Student: How does an antibody grip a surface where greasy side chains lie among long, positively charged ones? The target is a DUF4296 domain-containing protein from Siphonobacter, possibly just one domain of it.

Its sequence is: MKTRLLLLLLVFGSACSNGPAPPDNLISRENMVQILTDVHLAEQRVSGLRMNTQDSSLIVFESFENKILKKYGADTGAYRVSYTYYMAHPDQFKEIYQGVIDTLTARDERARKQQHTGPDSTSRKPQ

The starting antibody Fv is: VH: QVQLVQSGAEVKKPGSSVKVSCKASGGSFIDSIISWVRQAPGQGLEYLGEVFPLLGVANYNKKFKGRVTITADKSTSTAYMELSSLRSEDTAVYYCARMDLFYSDYDSDGYYWGQGTMVTVSS VL: DVVMTQSPLSLPVTLGQPASISCRSSQSLLDSNGNTNLNWFQQRPGQSPRRLIYKVSNRDSGVPDRFSGSGSGTDFTLKISRVEAEDVGVYYCMQDLQEPYTFGQGTKLEIK

Modelled complex:
Amino acid sequence: MKTRLLLLLLVFGSACSNGPAPPDNLISRENMVQILTDVHLAEQRVSGLRMNTQDSSLIVFESFENKILKKYGADTGAYRVSYTYYMAHPDQFKEIYQGVIDTLTARDERARKQQHTGPDSTSRKPQ
Amino acid sequence: QVQLVQSGAEVKKPGSSVKVSCKASGGSFIDSIISWVRQAPGQGLEYLGEVFPLLGVANYNKKFKGRVTITADKSTSTAYMELSSLRSEDTAVYYCARMDLFYSDYDSDGYYWGQGTMVTVSS
Amino acid sequence: DVVMTQSPLSLPVTLGQPASISCRSSQSLLDSNGNTNLNWFQQRPGQSPRRLIYKVSNRDSGVPDRFSGSGSGTDFTLKISRVEAEDVGVYYCMQDLQEPYTFGQGTKLEIK
């Protein structure tokens, strides 16, 4: 009976003794996946542009980032605090990052299917 | 969804100016680059310049420096190209083209053209 | 200015046969980010131009996969694996590395 009680106390103790509590404005893992997916796409888009200066590229990216955050009802402060929180929790951060990869993969597959819906695109085989 | 509608054809005298409009609908106008390209009858394509409304910056082909002004009106989502000191060699179809920089969801088609505006310069 | 030179300027092709259009730039189109800034446009008779390929080999949305681009540095190729009647028109390569952006002279593709 002592061993079972000690195991229960260790489980509850671990829940109480861990690092900082989540911030009040923590963005959910699901929304972080969507935000970071859109941020990645925005970064790729900006890097593909011929900008006159790095300052111009930063201005463009910051505009895109602000629009992304607004789309998900988040502000820059909540985003920064949430990012810091998840970075301090490697298992949760890894899960978010895997979610980003999965989301990007699914979007890319839909785009390929839309490109290949033409009459002959799938019916041609080498003869 | 994204459409570019240009102003109608114009007939101009040498030495005058023309201002062609390009009204964008759909997408985010401020996050796009609006370029201007012309095509003289039976000829190839020639770049005039572009404007980026977000940055308020225009770039010009130096061949046309001093004669071309490219602007954007964010409130009406309309870009303009003005060509001054017109010559008979400026007779061409003038196209606007839009490159969207901020993708909407699943929109992989980020490059659009207006229908063209014929500008004829004759005395 | 970067000079873009296309070959051939006229390309008669039999339906169902492959077509190949060459484009050469007067300087490398590689930028500091490692991208090569070469594009291909199609203009069907009486229509506005349409971008087919950007950054050498990336097809735009809705472009059939019979169109492919290749090349590096200064030498680029647009290929159509099997020409269809709807492919008639003029094809332009275009560089957007350095202002002013410049087009090749165009290649008129015709069905024999």
């Amino acid at each position: 009976m002592k061993t079972r009680l000690l195991l229960l106390l260790l489980v509850f103790g671990s829940a109480c003794s861990n690092g900082p509590a989540p911030p009040d404005n923590l963005i959910s893992r699901e929304n972080m996946v969507q935000i970071l997916t859109d941020v990645h796409l925005a970064e790729q888009r900006v890097s593909g542009l011929r900008m006159n200066t790095q300052d111009s590229s930063l201005i463009v990216f910051e505009s895109f980032e602000n629009k992304i955050l607004k789309k998900y009802g988040a502000d820059t402060g909540a985003y920064r605090v949430s990012y810091t929180y998840y970075m301090a929790h490697p298992d949760q951060f890894k899960e978010i990052y895997q979610g980003v990869i999965d989301t990007l993969t699914a979007r890319d597959e839909r785009a390929r299917k839309q490109q290949h819906t033409g009459p002959d695109s799938t019916s041609r085989k080498p003869q | 969804q994204v459409q570019l509608v240009q102003s109608g054809a114009e007939v101009k005298k040498p030495g005058s100016s023309v201002k062609v409009s390009c009204k964008a609908s759909g997408g985010s106008f401020i996050d796009s680059i609006i370029s201007w390209v012309r095509q003289a009858p039976g000829q190839g394509l020639e770049y005039l310049g572009e404007v980026f409304p977000l940055l308020g910056v225009a770039n010009y082909n130096k061949k046309f420096k001093g004669r071309v002004t490219i602007t954007a009106d964010k409130s009406t989502s309309t870009a303009y190209m003005e060509l001054s000191s017109l010559r008979s060699e400026d007779t061409a179809v003038y196209y606007c083209a839009r490159m969207d920089l901020f993708y909407s969801d699943y929109d992989s088609d980020g490059y659009y053209w207006g229908q063209g505006t014929m500008v004829t310069v004759s005395s | 200015d970067v000079v873009m030179t296309q070959s051939p300027l006229s390309l008669p092709v039999t339906l169902g046969q492959p077509a190949s259009i060459s484009c050469r730039s007067s300087q490398s189109l590689l930028d500091s980010n490692g991208n090569t800034n070469l594009n291909w446009f199609q203009q069907r008779p009486g229509q506005s131009p349409r971008r087919l390929i950007y950054k050498v080999s990336n097809r735009d949305s809705g472009v059939p996969d019979r169109f492919s681009g290749s090349g590096s540095g200064t030498d680029f190729t647009l290929k159509i694996s099997r020409v269809e009647a709807e492919d008639v028109g003029v094809y332009y390569c275009m560089q957007d590395l350095q202002e002013p952006y410049t087009f090749g002279q165009g290649t008129k593709l015709e069905i024999k």

Tutor: It has to cover nonpolar surface while leaving the charges access to water or a partner. The site is mostly helical, with Ile59, Val60 and Phe64 alongside Arg45 and Lys67, and a loop carrying Arg50 and Met51. Every structure and outcome here is computed, not measured. H: and L: mark the binder's heavy and light chains, target residues have no prefix, and numbering is sequential along each chain. Each step builds on the best design so far, called the reference, and is compared with it.

Student: What does L:Leu97Ala do?

Tutor: Predicted affinity is about the same, so the start remains the reference. This CDR-L3 residue hydrogen-bonds to Arg50 through its backbone. With alanine the pose shifts and the residue only grazes Arg50, but L:Glu99 gains a salt bridge to that arginine, and L:Tyr101 gains a hydrogen bond and packing. These may compensate.

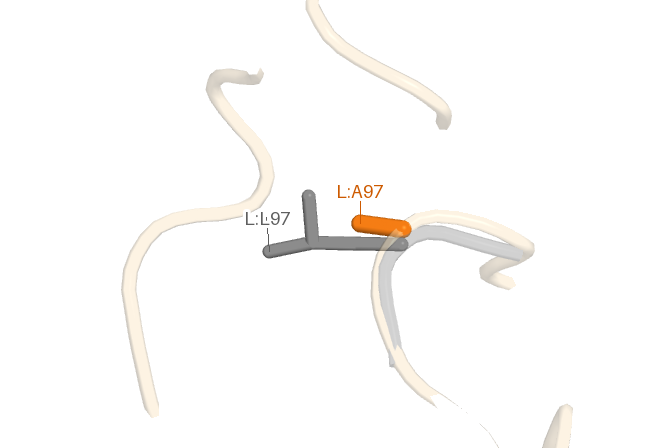
L:Leu97Ala, with the old binder laid onto the new pose, the old side chain gray and the new orange; target residues, blue in close-ups, are too distant to appear. Each close-up shows one of several predicted models, with close polar atoms joined by dashes; the text follows the consensus of the predictions, so the two can differ.

Student: And H:Leu101Pro + L:Leu97Phe?

Tutor: The pair underperforms in silico. H:Leu101, in CDR-H3, lies against Leu49 and Phe64 and makes a backbone hydrogen bond to Arg45. The variant cannot be placed reliably, so its contacts are unknown. Proline might distort the loop, but its effect cannot be separated from the phenylalanine's.

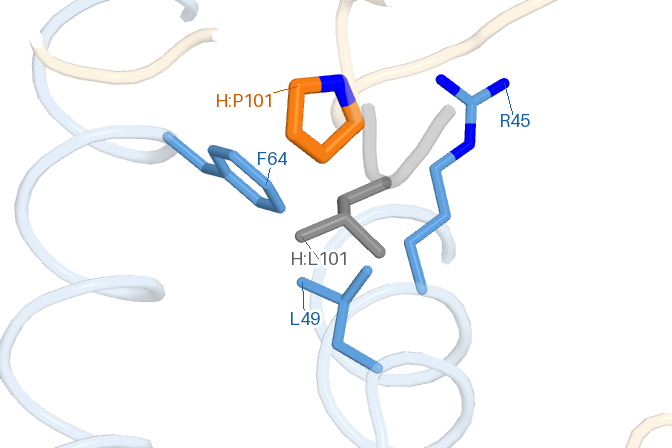
H:Leu101Pro with the target's Arg45, Leu49 and Phe64.

Student: How does H:Ser28Arg fare?

Tutor: The modelled interaction gets weaker. The CDR-H1 serine hydrogen-bonds to Lys67, while the arginine variant yields no trustworthy pose. Putting a positive charge beside that lysine is a plausible cause.

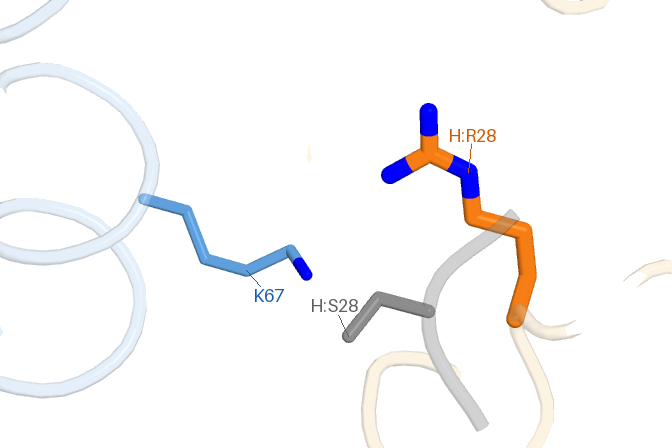
H:Ser28Arg beside the target's Lys67.

Student: What about H:Tyr103Gln?

Tutor: It comes out level in silico and is not kept. The CDR-H3 tyrosine rests against Arg45 and hydrogen-bonds to it, whereas glutamine holds no consistent contact. The shifted pose may offset that loss: H:Leu54 meets Ile59, H:Tyr106 meets Leu41, and H:Asp107 forms a salt bridge with the target's Arg107.

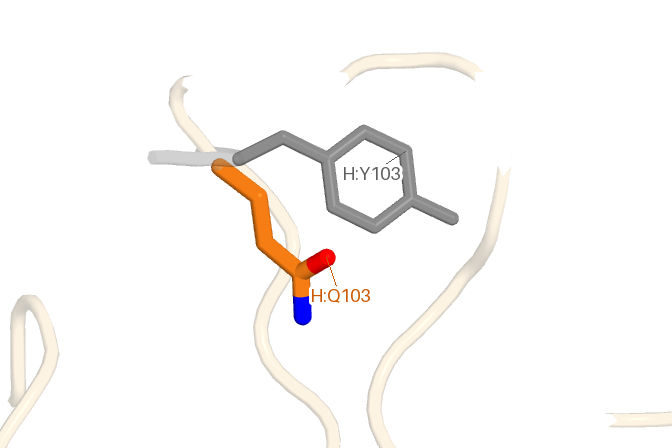
H:Tyr103Gln, with the old binder overlaid on the new pose and no target residue in range.

Student: What happens with L:Ser61Pro?

Tutor: The modelled interaction is essentially unchanged, and the reference stays. This CDR-L2 serine only brushes Gln115. The pose shifts and proline has no lasting contact, so there was probably little to lose.

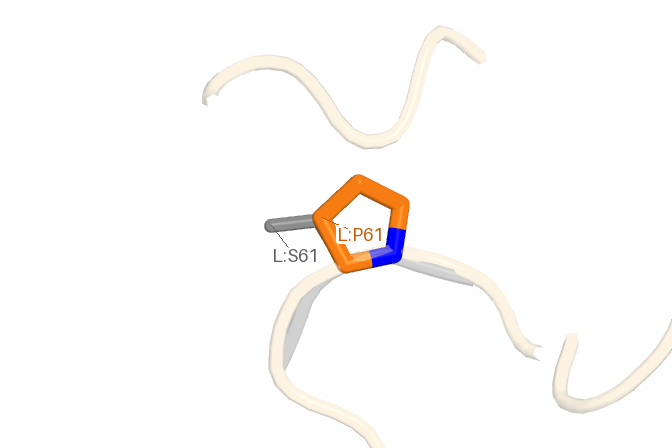
L:Ser61Pro, with the old binder superimposed on the new pose and no target residue near enough to draw.

Student: And H:Phe102Tyr?

Tutor: It is predicted to stabilize the complex and becomes the reference. Both rings sit against Phe64, Lys67 and Ile68 from CDR-H3. The pose adjusts, bringing H:Leu54 onto Ile59, H:Tyr106 onto Leu41 and L:Asp31 onto Arg50, while H:Asp100 loses its backbone hydrogen bond to Arg45. A hydroxyl may suit the border between nonpolar and charged surface, but it shows no hydrogen bond of its own, so the gain may come from the packing elsewhere.

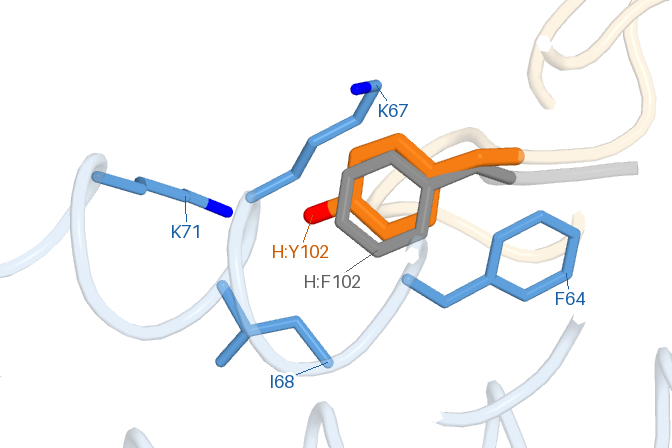
H:Phe102Tyr among the target's Phe64, Lys67, Ile68 and Lys71.

Student: With that tyrosine in place, what does L:Tyr101Leu do?

Tutor: Predicted affinity holds about steady, so the edit is left out. The CDR-L3 tyrosine has no regular partner in the reference. Leucine reaches Arg50 in a shifted pose, and H:Glu50 and L:Glu99 gain salt bridges to that arginine. However, L:Asp31 loses its salt bridge and packing there, and H:Phe52 leaves Val60. It looks like an even trade.

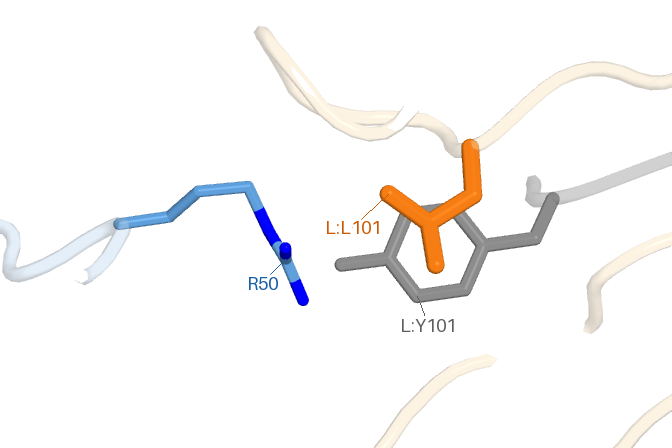
L:Tyr101Leu next to the target's Arg50.

Student: How about H:Tyr106Lys?

Tutor: Predicted affinity decreases. The CDR-H3 tyrosine leans on Leu41, and with lysine the model settles on no dependable arrangement. Lysine probably replaces the ring's broad packing surface poorly, and it brings positive charge to an already basic site.

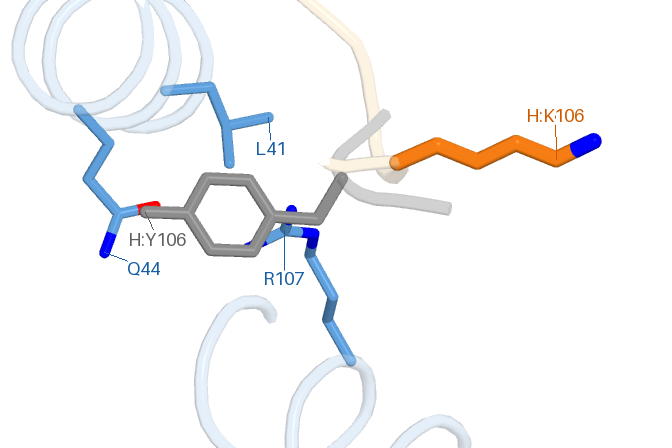
H:Tyr106Lys with the target's Leu41, Gln44 and Arg107.

Student: What comes of H:Asp100Thr?

Tutor: It outperforms the reference in silico by a wide margin and is carried forward with H:Phe102Tyr. The local contacts don't explain this: the CDR-H3 aspartate hardly reaches Arg45, and threonine has no persistent target contact. The binder takes a different pose, in which H:Leu101 lies against Val60 and Phe64 and the backbone of H:Tyr102 bonds to Arg45. Perhaps a neutral, branched residue favors another loop shape.

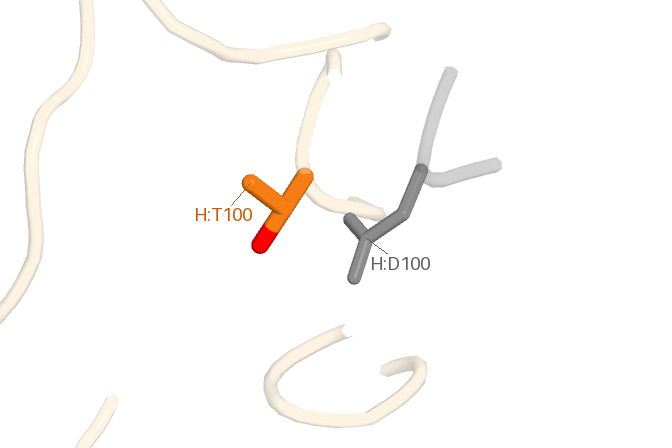
H:Asp100Thr, with no target residue close enough to show.

Student: And H:Leu55Gln + L:Leu97Trp?

Tutor: Together they are predicted to destabilize the complex severely. H:Leu55, in CDR-H2, covers Met51, Ser56, Ile59 and Val60. Glutamine keeps Met51 and Ser56 and hydrogen-bonds to the Asn52 backbone, but gives up Ile59 and Val60. Tryptophan loses the backbone bond to Arg50 and finds no stable substitute. As the pose shifts, H:Leu54 leaves Val60 and H:Tyr102 leaves Lys67, while H:Tyr106 reaches Ala111 and H:Asp109 pairs with Arg45. Lost packing along the helix may outweigh those gains, though neither edit can be blamed alone.

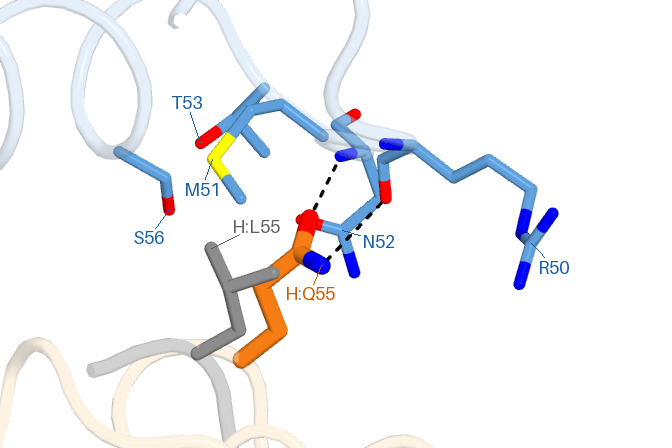
H:Leu55Gln, with the old binder laid onto the new pose, near the target's Arg50, Met51, Asn52, Thr53 and Ser56.

Student: What does H:Ile33Val do?

Tutor: It underperforms in silico. The CDR-H1 isoleucine lightly touches Arg45 and Leu49, and valine, one carbon smaller, retains only the touch on Arg45. Such faint contacts explain little, although isoleucine might help support the neighboring loops.

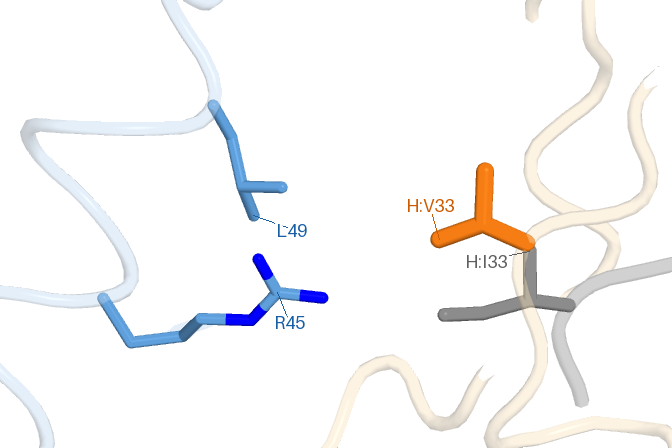
H:Ile33Val with the target's Arg45 and Leu49.

Student: What about L:Leu97Arg?

Tutor: This step weakens the modelled interaction. The backbone hydrogen bond to Arg50 survives a shift in pose, but the new side chain puts its positive charge close to that arginine. Since alanine was tolerated in the starting design, repulsion is a likelier cause than the loss of leucine.

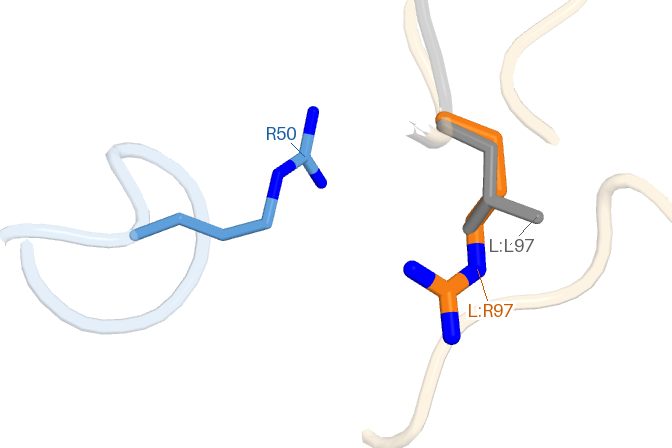
L:Leu97Arg by the target's Arg50, with the old binder overlaid on the new pose.

Student: And H:Tyr102Val?

Tutor: Predicted affinity drops. The pose moves, and valine preserves the backbone bond to Arg45 but loses the packing against Lys67. Phenylalanine and tyrosine both reach that lysine, which suggests that a ring can lie along its hydrocarbon stem where a short branch cannot.

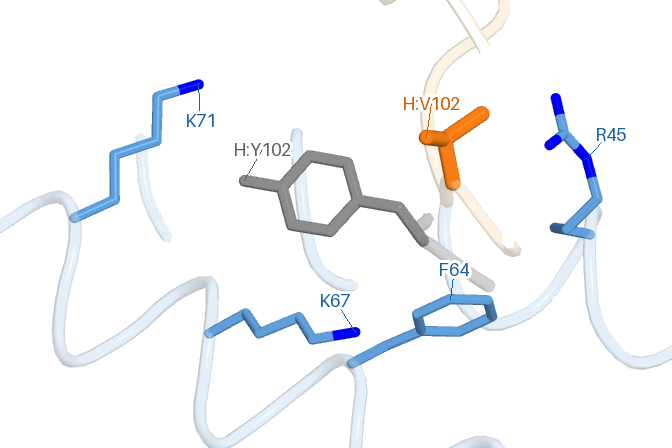
H:Tyr102Val with the target's Arg45, Phe64, Lys67 and Lys71.

Student: How does H:Leu55Asp compare?

Tutor: The modelled interaction gets much weaker. The binder adopts another pose, with aspartate against Met51 but away from Ser56, Ile59 and Val60. Taking a carboxylate out of water is costly, and this largely nonpolar patch probably offers little in return.

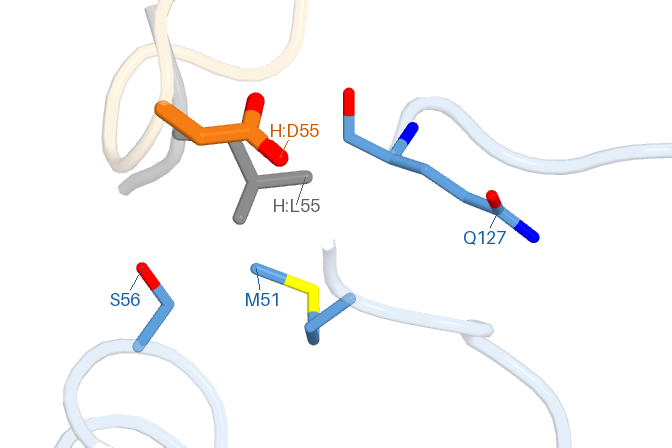
H:Leu55Asp, with the old binder superimposed on the new pose, and the target's Met51, Ser56 and Gln127.

Student: And H:Leu55Gly?

Tutor: Predicted affinity falls sharply, and no credible pose emerges. Glycine removes the side chain that covers the patch and makes the backbone more flexible. Either could contribute.

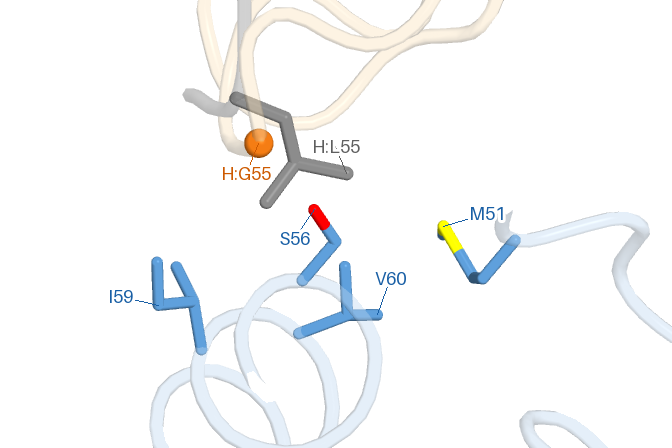
H:Leu55Gly with the target's Met51, Ser56, Ile59 and Val60.

Student: What happens with H:Leu101Asn?

Tutor: It is predicted to destabilize the complex greatly. Leucine sits against Val60 and Phe64, while the asparagine variant's placement is too uncertain to read. An amide needs hydrogen-bond partners that those side chains cannot supply, so the position probably calls for hydrocarbon bulk.

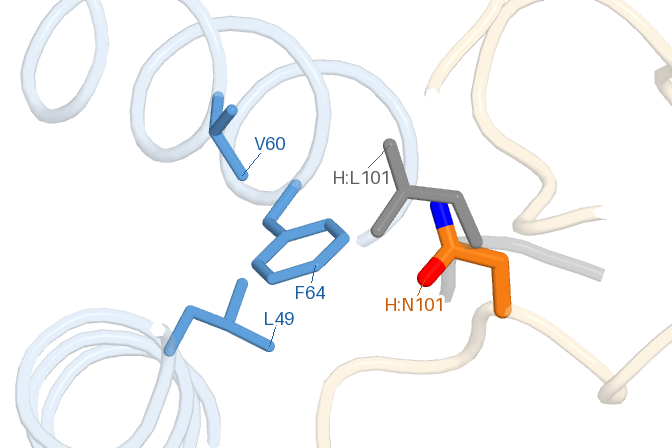
H:Leu101Asn with the target's Leu49, Val60 and Phe64.

Student: What about H:Leu55Asn + L:Asn58Tyr?

Tutor: Predicted affinity increases, and the pair joins the reference. H:Asn55 keeps Ile59 from leucine's broader patch and adds a hydrogen bond to the Ser56 backbone. In the shifted pose, H:Val57 takes over Met51 and H:Asn59 bonds to the Arg50 backbone. In CDR-L2, L:Tyr58 rests on Gln115, where asparagine had no settled contact.

A neutral amide may work at H:55 when it finds a backbone partner and the nonpolar patch stays covered. Glutamine also found a partner, but that variant lost packing on Val60. Both amides came with a light-chain edit, however, so neither edit here can take the credit alone.

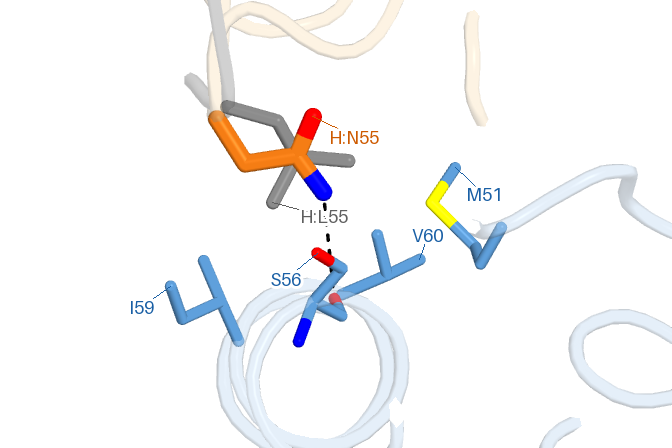
H:Leu55Asn with the target's Met51, Ser56, Ile59 and Val60.

Student: Which design ranks best overall?

Tutor: The one carrying H:Leu55Asn + H:Asp100Thr + H:Phe102Tyr + L:Asn58Tyr. It far outperforms the start in silico, and its interface is predicted with confidence.

Its sequence is: VH: QVQLVQSGAEVKKPGSSVKVSCKASGGSFIDSIISWVRQAPGQGLEYLGEVFPLNGVANYNKKFKGRVTITADKSTSTAYMELSSLRSEDTAVYYCARMTLYYSDYDSDGYYWGQGTMVTVSS VL: DVVMTQSPLSLPVTLGQPASISCRSSQSLLDSNGNTNLNWFQQRPGQSPRRLIYKVSYRDSGVPDRFSGSGSGTDFTLKISRVEAEDVGVYYCMQDLQEPYTFGQGTKLEIK

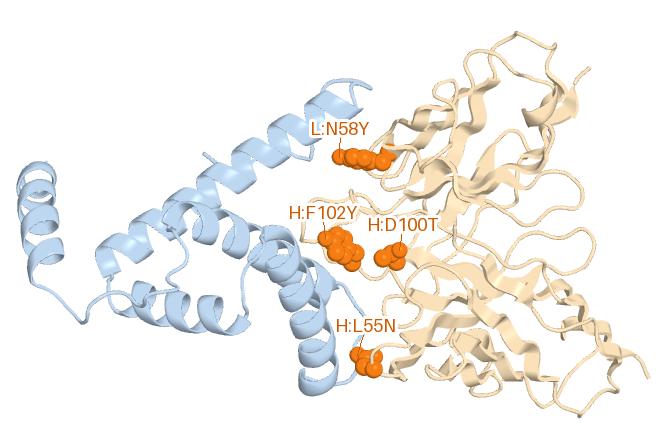
The whole final complex, with the target pale blue, the binder pale orange and side chains that differ from the start as orange spheres.

Student: So what does this target want from a binder?

Tutor: The predictions favor a nonpolar and aromatic CDR-H3, with H:Leu101 on Phe64 and H:Tyr102 along Lys67, its backbone bonded to Arg45. H:Tyr103 ends up against Ala42, Phe64 and Ile68, hydrogen-bonding to Asp38 and Lys71, although glutamine was tolerated there in the starting design. Threonine is strongly preferred to aspartate at H:100, apparently through the pose.

In CDR-H2, they favor keeping the greasy patch covered: H:Phe52 on Leu49 and Met51, H:Leu54 on Ile59 and Val60, and H:Val57 on Met51. H:55 can be leucine, or asparagine when paired with L:Tyr58. Around this core, acidic residues meet the target's charges, H:Asp31 at Lys67 and L:Glu99 at Arg50.

The predictions disfavor new positive charges at H:28, H:106 and L:97, shrinking H:33 or H:102 to valine, aspartate or glycine at H:55, and asparagine at H:101. A polar group on the nonpolar patch appears to need both a partner of its own and neighbors that maintain the packing.